# Minibinder variants against the Giardia ASF1-like histone chaperone

The target is the ASF1-like histone chaperone from Giardia intestinalis.

Target sequence: MEQVILFDPPSIKVLNPETPFLEPLSLEVKLHLLEQLSSPLIWSVEYVDGISPEQSLIQVPIGPSAAQKLKFVLTVPPPTPSAISVSGLLTSAAYNITVQYKESYVWSTALYLLCTDTSGKHRPPVDEELSGDSIHTTEPDTDHSQDDEVASHLLEDESEDSENQTDDGSEAIDESSLQDSHPDTEPEIKKASLQPLQMGSKDIFSTFIKTVTLLSRETKQGIYTLGSNEAFS

Starting binder: MSKKLKEFFSKQIDEYNKLLEKGVKPRLEDIPKETFERLKKENKKRGISTKDLIGFLMYVFIKLYEKIIKSQ

A model of the two together, with the target as the first chain:
Amino acid sequence: MEQVILFDPPSIKVLNPETPFLEPLSLEVKLHLLEQLSSPLIWSVEYVDGISPEQSLIQVPIGPSAAQKLKFVLTVPPPTPSAISVSGLLTSAAYNITVQYKESYVWSTALYLLCTDTSGKHRPPVDEELSGDSIHTTEPDTDHSQDDEVASHLLEDESEDSENQTDDGSEAIDESSLQDSHPDTEPEIKKASLQPLQMGSKDIFSTFIKTVTLLSRETKQGIYTLGSNEAFS
Amino acid sequence: MSKKLKEFFSKQIDEYNKLLEKGVKPRLEDIPKETFERLKKENKKRGISTKDLIGFLMYVFIKLYEKIIKSQ
């Protein structure tokens, strides 16, 4: 298969890396196009976490263009709060960035979002405190470091299984109350200790801060494989 | 909920390992060491284990990899 190198590794800089969750994120992109582009590059950003449905946040066409160096800013709005599980966001979330050329994905990266609620009302769900010895080591003087080449293949032997016998609460939440406007007949539902799926809202997230980290140092070029979209069948 | 997240992330680790067996390397190793160590440290302060962080990162890279191969 023949390949065309469209651009050198993009440089992405997060201009506001610690900012309220509900504020847009500004990404400065520097891009060296090595080929004349007959179609635009479509830059897309998508929100993901481990529970909530993913959300497409922007899709921005850049080009068509002559081969040249470009600089532009992507302004990424926050995802819609009512579709986000609060515990999903607080545990781990990301913005996935992809670039398409002629409908083929030619490059990607991701930004990790570490979100915290500065009001203290919402926290990531932690596991049981049952094994009470997991908290006492606040002084982590020993993370022996044999770690670096690890990240990729190490997890075969981790060994922590704290299976917590739990509950079953599969209770359908039927008050579709995303956030509400409304009504006032609210009952009494003070039941379960922790309903698993609390959905977000602008009020809940108004005190959340995101700290954004680019996950990889991009060393990969944008590469288009010839013919990848021509069998559009 | 936290149990469902742990099961989800554990599944992502298994999926990543299946990709490795096929000779495919989703880009987890592109994370700079200092970046990973900082994320690990900050997440441990919040009660998120390193295994869960790694499971999430694998999930992210598997999703990105799937987009690329489906567009070929």

All structures here are computed, and the effect of each replacement is inferred from those predictions rather than measured.

## I68->L

Under the I68->L variant, interaction with the target is predicted to be unaffected. In the binder's third helix, isoleucine only grazes target Y105 and S108, whereas leucine rests against Y105 and V106. The binder also repositions, and its R27, D30 and E42 find new partners. These additions bring no clear benefit, so the starting design remains the current lead.

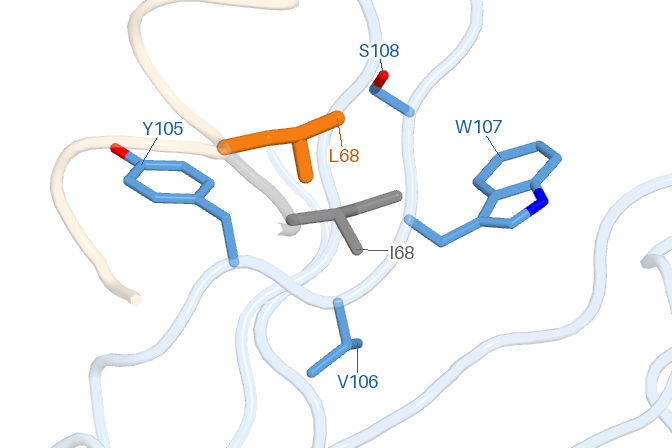
I68->L beside target Y105, V106, W107 and S108, with the old side chain gray, the new one orange and the target blue. Dashes in these pictures mark polar contacts in a single prediction; the text counts only contacts that most of the models share.

## F9->Y + I54->L

The predicted effect of F9->Y + I54->L on binding is favorable. In the first helix, phenylalanine lies against target G50 and T91, and tyrosine keeps only T91. In the third helix, I54 skims target L155, while leucine has no lasting partner.

The binder settles differently, its P32 leaving target S216 and its D52 approaching the like-charged target D127. None of this explains the gain, and neither replacement can be credited alone. Both go into the current lead.

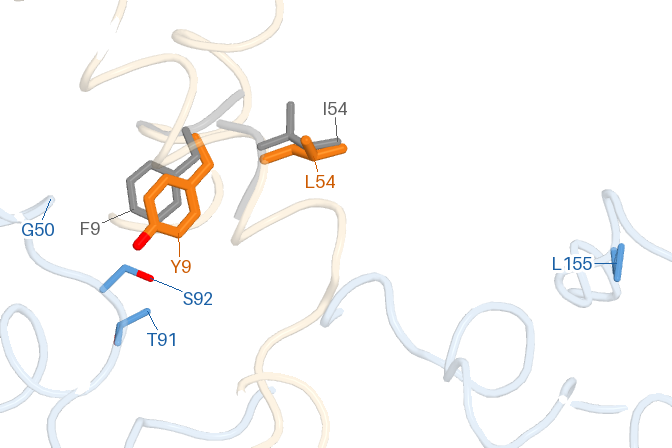
F9->Y + I54->L with target G50, T91, S92 and L155.

## R27->G

If I had to sum up the prediction for R27->G in a word, it'd be better. This arginine, in the loop after the binder's first helix, hydrogen-bonds to the backbone of target S108 and lies against target K220. Glycine gives up both contacts.

Removing a positive charge from beside a lysine may be worth more than the hydrogen bond, or glycine may let the loop bend more comfortably. Both explanations are inferences. G27 joins Y9 and L54 in the current lead.

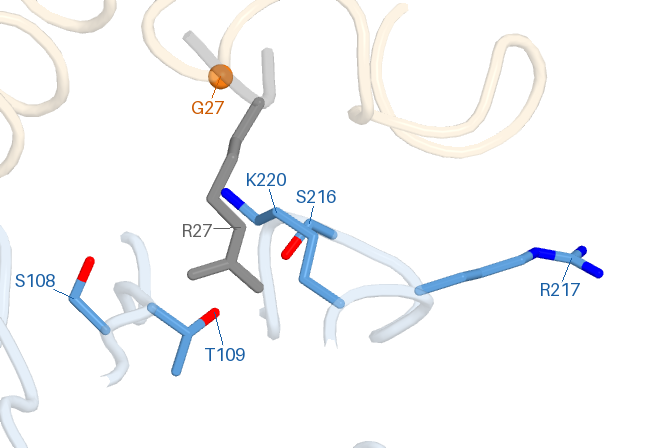
R27->G near target S108, T109, S216, R217 and K220.

## T50->I + F56->W

Expected effect on affinity, T50->I + F56->W: detrimental. Both positions are in the third helix, where residue 50 stays off the target either way. F56 covers target D49, S92, A93, A94 and Y112, and tryptophan keeps these while also reaching target V48.

However, the binder moves, pulling its L5 and F8 off target G50 and its Y9 off target T91. I suspect the larger ring is too bulky to let the first helix sit properly, although T50->I could contribute. Neither replacement is kept.

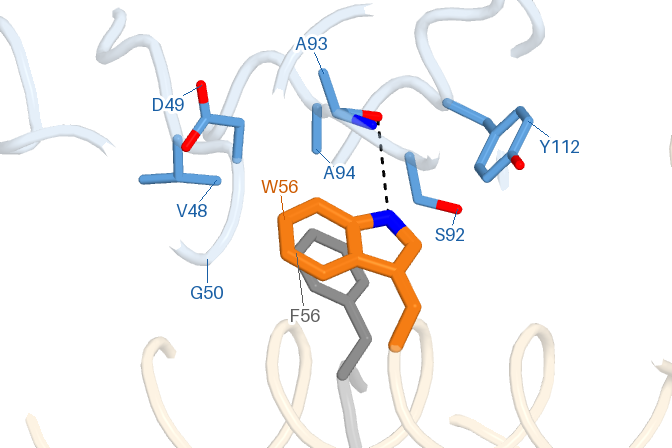
F56->W among target V48, D49, G50, S92, A93, A94 and Y112.

## K67->H

With K67->H, the modelled interaction is essentially unchanged. This third-helix lysine forms a salt bridge with target E46 and leans on Y105. Histidine, shorter and mostly uncharged, retains only Y105, while a change in placement brings binder M1 against target I51. The salt bridge seems dispensable, and the current lead keeps its lysine.

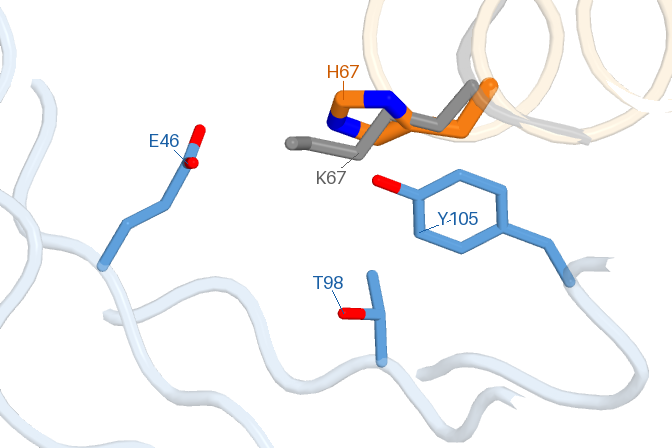
K67->H with target E46, T98 and Y105.

## F8->L

The computed effect of F8->L on binding is neutral. Either side chain reaches from the first helix to target G50, so an aromatic ring appears unnecessary for covering that glycine. As the binder adjusts, its Y9 leaves target T91, its Y59 meets target G50 and its K63 moves against target E54. These changes may offset each other. F8 stays.

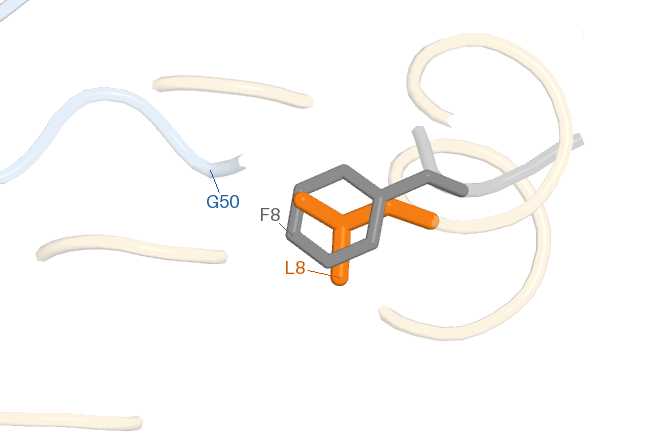
F8->L at target G50, with the old binder overlaid on the new pose.

## K63->N + K67->R

In a word, the prediction for K63->N + K67->R is neutral. In the third helix, K63 lies along target V48 and forms a salt bridge with E54, whereas asparagine only brushes E54 and N96. Arginine at 67 keeps the lysine's contacts with target E46 and Y105 and adds a salt bridge to E54.

The binder resettles, with its Y59 hydrogen-bonding to target E54 and its L39 leaving target T213. Arginine plausibly takes over the job of pairing with E54, but the current lead is unchanged.

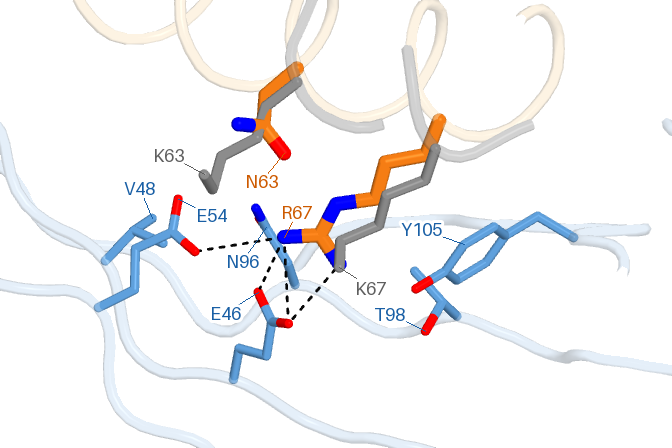
K63->N + K67->R facing target E46, V48, E54, N96, T98 and Y105.

## K45->R + F56->D

Predicted effect on affinity, K45->R + F56->D: strongly detrimental. Position 45, in the second helix, holds no contact as either residue. At 56, aspartate retains only target S92, abandoning D49, A93, A94 and Y112.

In the altered arrangement, binder Y59 reaches target D49 and G50, and binder V60 reaches A94. But binder L5 loses target G50, Y9 loses T91, and R46 loses its hydrogen bond to the T91 backbone. The likely culprit is a short, charged side chain on a largely nonpolar patch next to the acidic D49, although this pair doesn't isolate it. Both replacements are dropped.

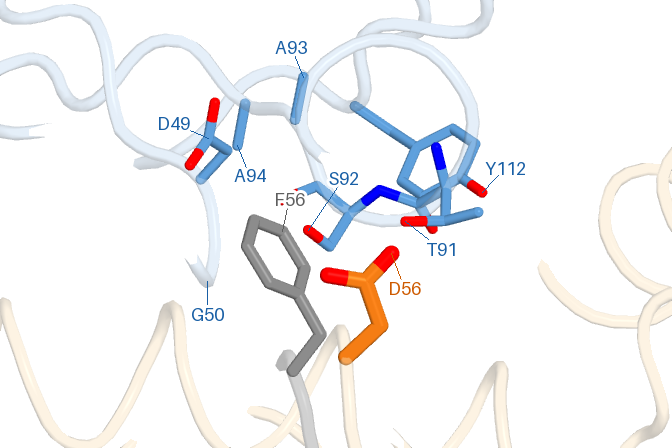
F56->D with target D49, G50, T91, S92, A93, A94 and Y112.

## Y9->F + L64->N

Under Y9->F + L64->N, predicted binding stays about level. Restoring phenylalanine at 9 preserves the contact with target T91. In the third helix, L64 sits against target N96, S108 and T109, while asparagine hydrogen-bonds to N96, keeps S108 and lets go of T109. Binder K63, I68 and Q72 also gain contacts with target E54, W107 and T225, respectively.

This polar patch seems to accept an amide, and the Y9 hydroxyl looks nonessential, though opposing effects could be cancelling. The current lead keeps Y9 and L64.

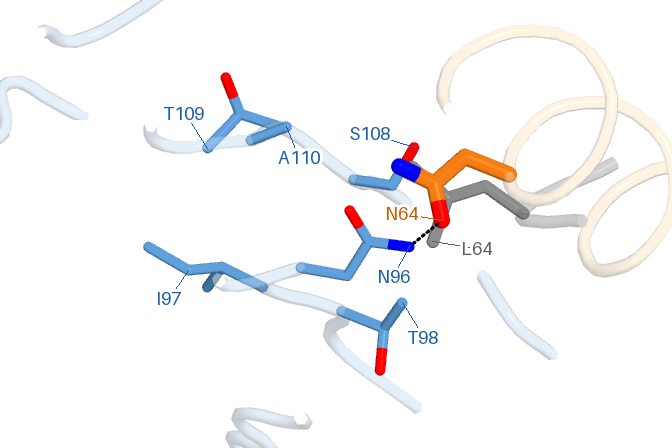
L64->N beside target N96, I97, T98, S108, T109 and A110.

## N17->E + I68->E

The effect of N17->E + I68->E on binding is predicted to be neutral. Position 17, in the first helix, engages nothing before or after. Glutamate at 68 loses the faint contact with target S108 and just skims Y105. The binder moves, but the added charges probably remain exposed to water, where they cost little. Neither is carried forward.

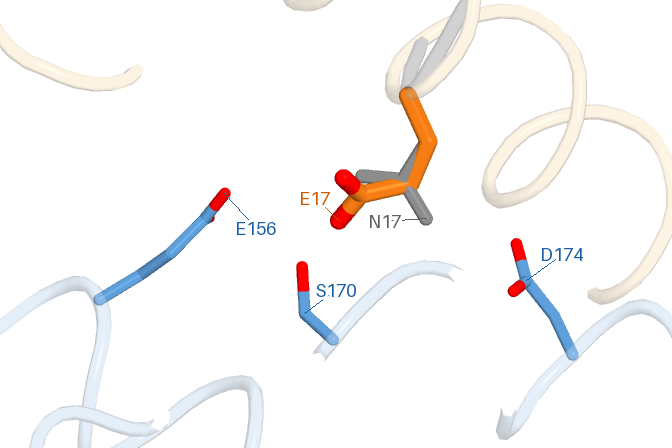
N17->E with target E156, S170 and D174, the old binder overlaid on the new pose.

## K41->R

My one-word summary of the K41->R prediction is neutral. Neither side chain at this second-helix position maintains contact with the target, so arginine preserves the charge without adding a partner. K41 stays.

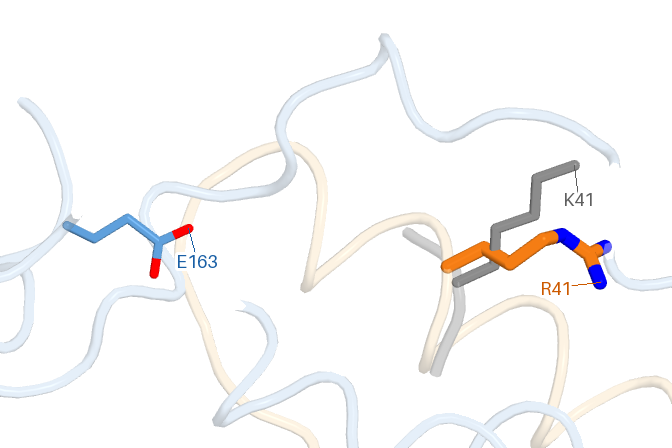
K41->R and target E163.

## I68->Q

Expected effect on affinity, I68->Q: none. Glutamine keeps a glancing contact with target Y105 but not S108, and as the binder repositions, its L64 leaves target T109. With leucine, glutamate and glutamine all tolerated, 68 looks like a permissive rim position. The current lead retains isoleucine.

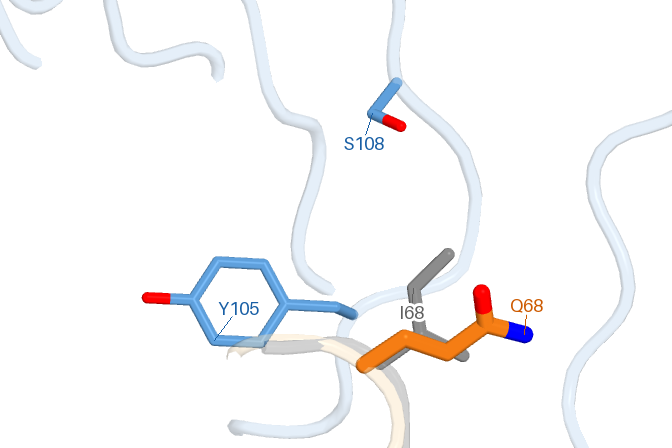
I68->Q next to target Y105 and S108.

## K41->N

With K41->N, interaction with the target should be unaffected, according to the prediction. The binder's placement changes, but asparagine stays clear of the target just as lysine does. The positive charge here appears unnecessary, and the replacement is not adopted.

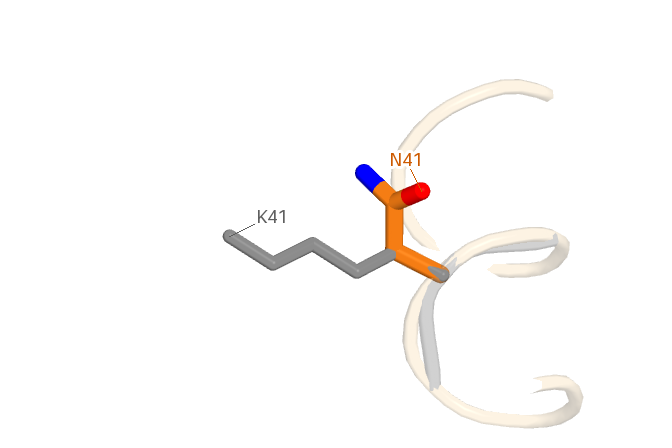
K41->N with the old binder overlaid on the new pose and no target residue close enough to draw.

## L5->M + K44->Q

The modelled effect of L5->M + K44->Q on binding is neutral. In the first helix, L5 spans target G50, I51 and T91, while methionine holds only I51. In the second, glutamine loses the lysine's fleeting contact with target D143. Binder Y59 gains target G50 and binder K63 moves against target E54, which may make up the difference. The current lead stands.

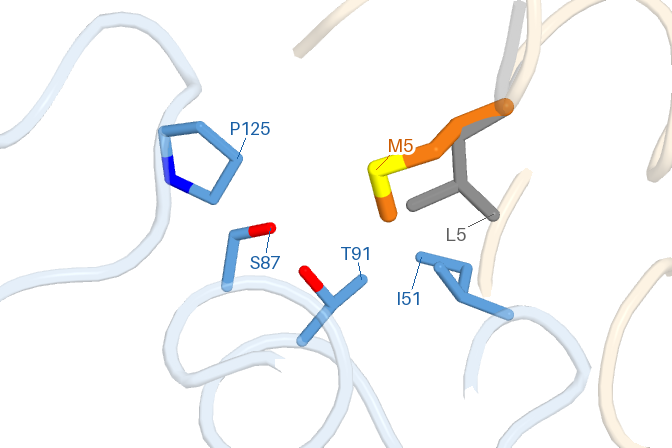
L5->M near target I51, S87, T91 and P125, with the old binder overlaid on the new pose.

## E34->A + K40->M

Summed up in a word, E34->A + K40->M is predicted to be neutral. Both replacements remove a charge from the second helix, at positions that have no persistent target partner before or after. There is probably little for either to gain or lose, and neither is kept.

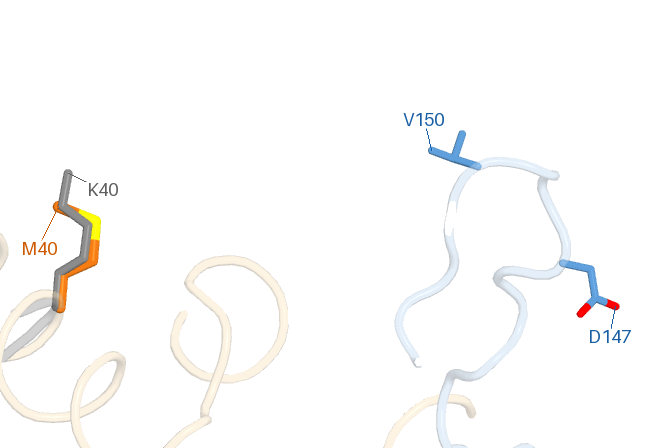
K40->M with target D147 and V150.

## K6->L + D30->T

Effect on affinity, K6->L + D30->T: none expected. In the first helix, K6 has only a marginal contact with target D127 in the current lead, and leucine has none. In the binder's loop, D30 forms a salt bridge with target K220, which threonine exchanges for a hydrogen bond to S216 as the binder moves. One polar contact may be substituting for another. K6 and D30 stay.

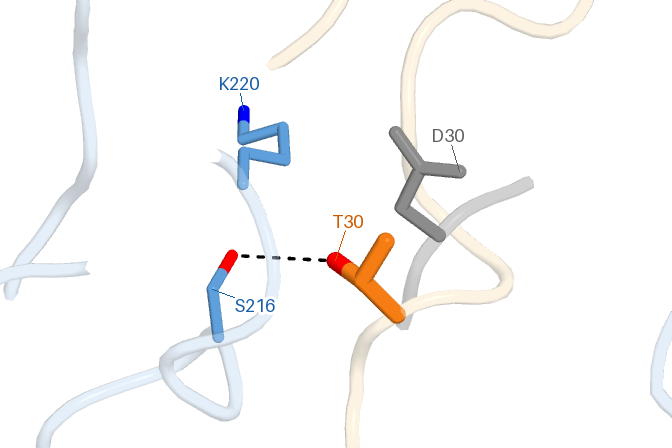
D30->T with target S216 and K220.

## E37->D

Under E37->D, the predicted interaction is unaffected. This shortens an acidic side chain in the second helix, and neither version engages the target, which likely explains the indifference. The current lead keeps glutamate.

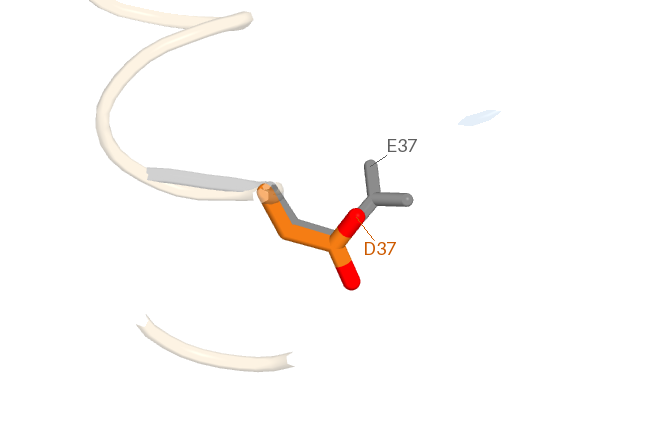
E37->D with the old binder overlaid on the new pose and no target residue within drawing range.

## K40->R

The predicted effect of K40->R on binding is neutral. The binder sits differently, but arginine, like lysine, finds no stable partner from this second-helix position. The replacement is not carried forward.

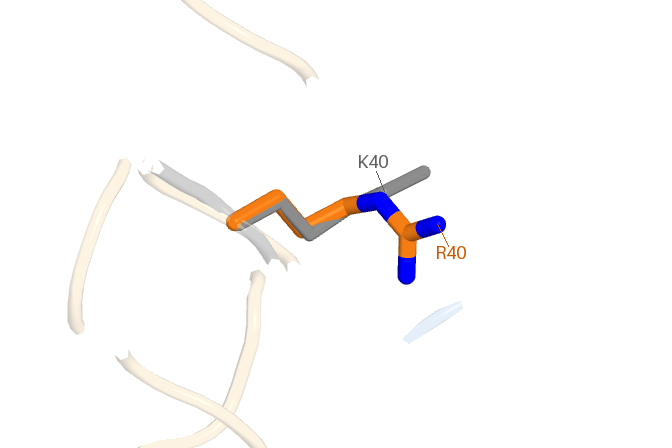
K40->R with the old binder overlaid on the new pose and no target residue near enough to show.

## The final design and what the target wants

The best design overall carries F9->Y + R27->G + I54->L. It is predicted to bind far better than the start, and its interface is modelled with confidence.

Final sequence: MSKKLKEFYSKQIDEYNKLLEKGVKPGLEDIPKETFERLKKENKKRGISTKDLLGFLMYVFIKLYEKIIKSQ

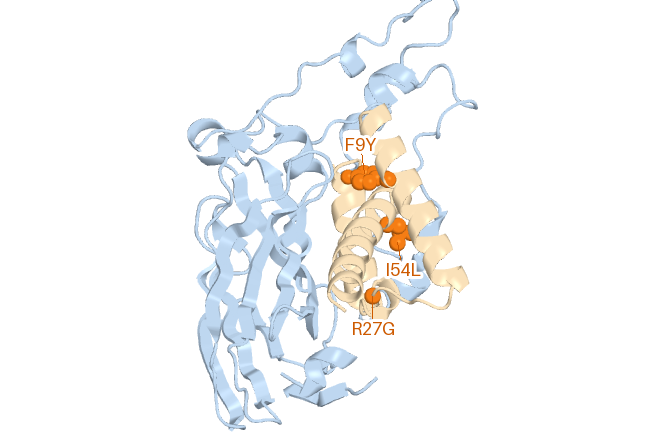
The final complex, with the target pale blue, the binder pale orange and side chains differing from the start as orange spheres.

The predictions favor a largely hydrophobic center, with binder F56 over target D49, S92, A93, A94 and Y112. Phenylalanine seems the right size and character, since the variant with tryptophan fares worse and the one with aspartate far worse, each alongside another replacement. Both also loosen the first helix, whose L5, F8 and Y9 cover target G50, I51 and T91. That helix tolerates modest hydrophobic swaps.

Around the center, binder L39, L53 and L57 meet target Y112, while I31, L57 and F61 meet target L215. Binder N43 hydrogen-bonds to Y112, and R46 to the backbone of target L90, T91 and C115. None of these binder positions is varied, so keeping them is a precaution based on the structure alone.

The rim is more forgiving. Binder K63 and K67 complement target E54 and E46, and binder D30 complements target K220, but each salt bridge can go without a clear predicted cost in the variants tried. Positions 64 and 68 accept polar residues, and replacements at the outlying 17, 34, 37, 40 and 41 show no benefit. At 27, the predictions favor glycine over an arginine beside target K220. Above all, they favor avoiding extra bulk or negative charge at 56, and not assuming that more contacts mean a better design.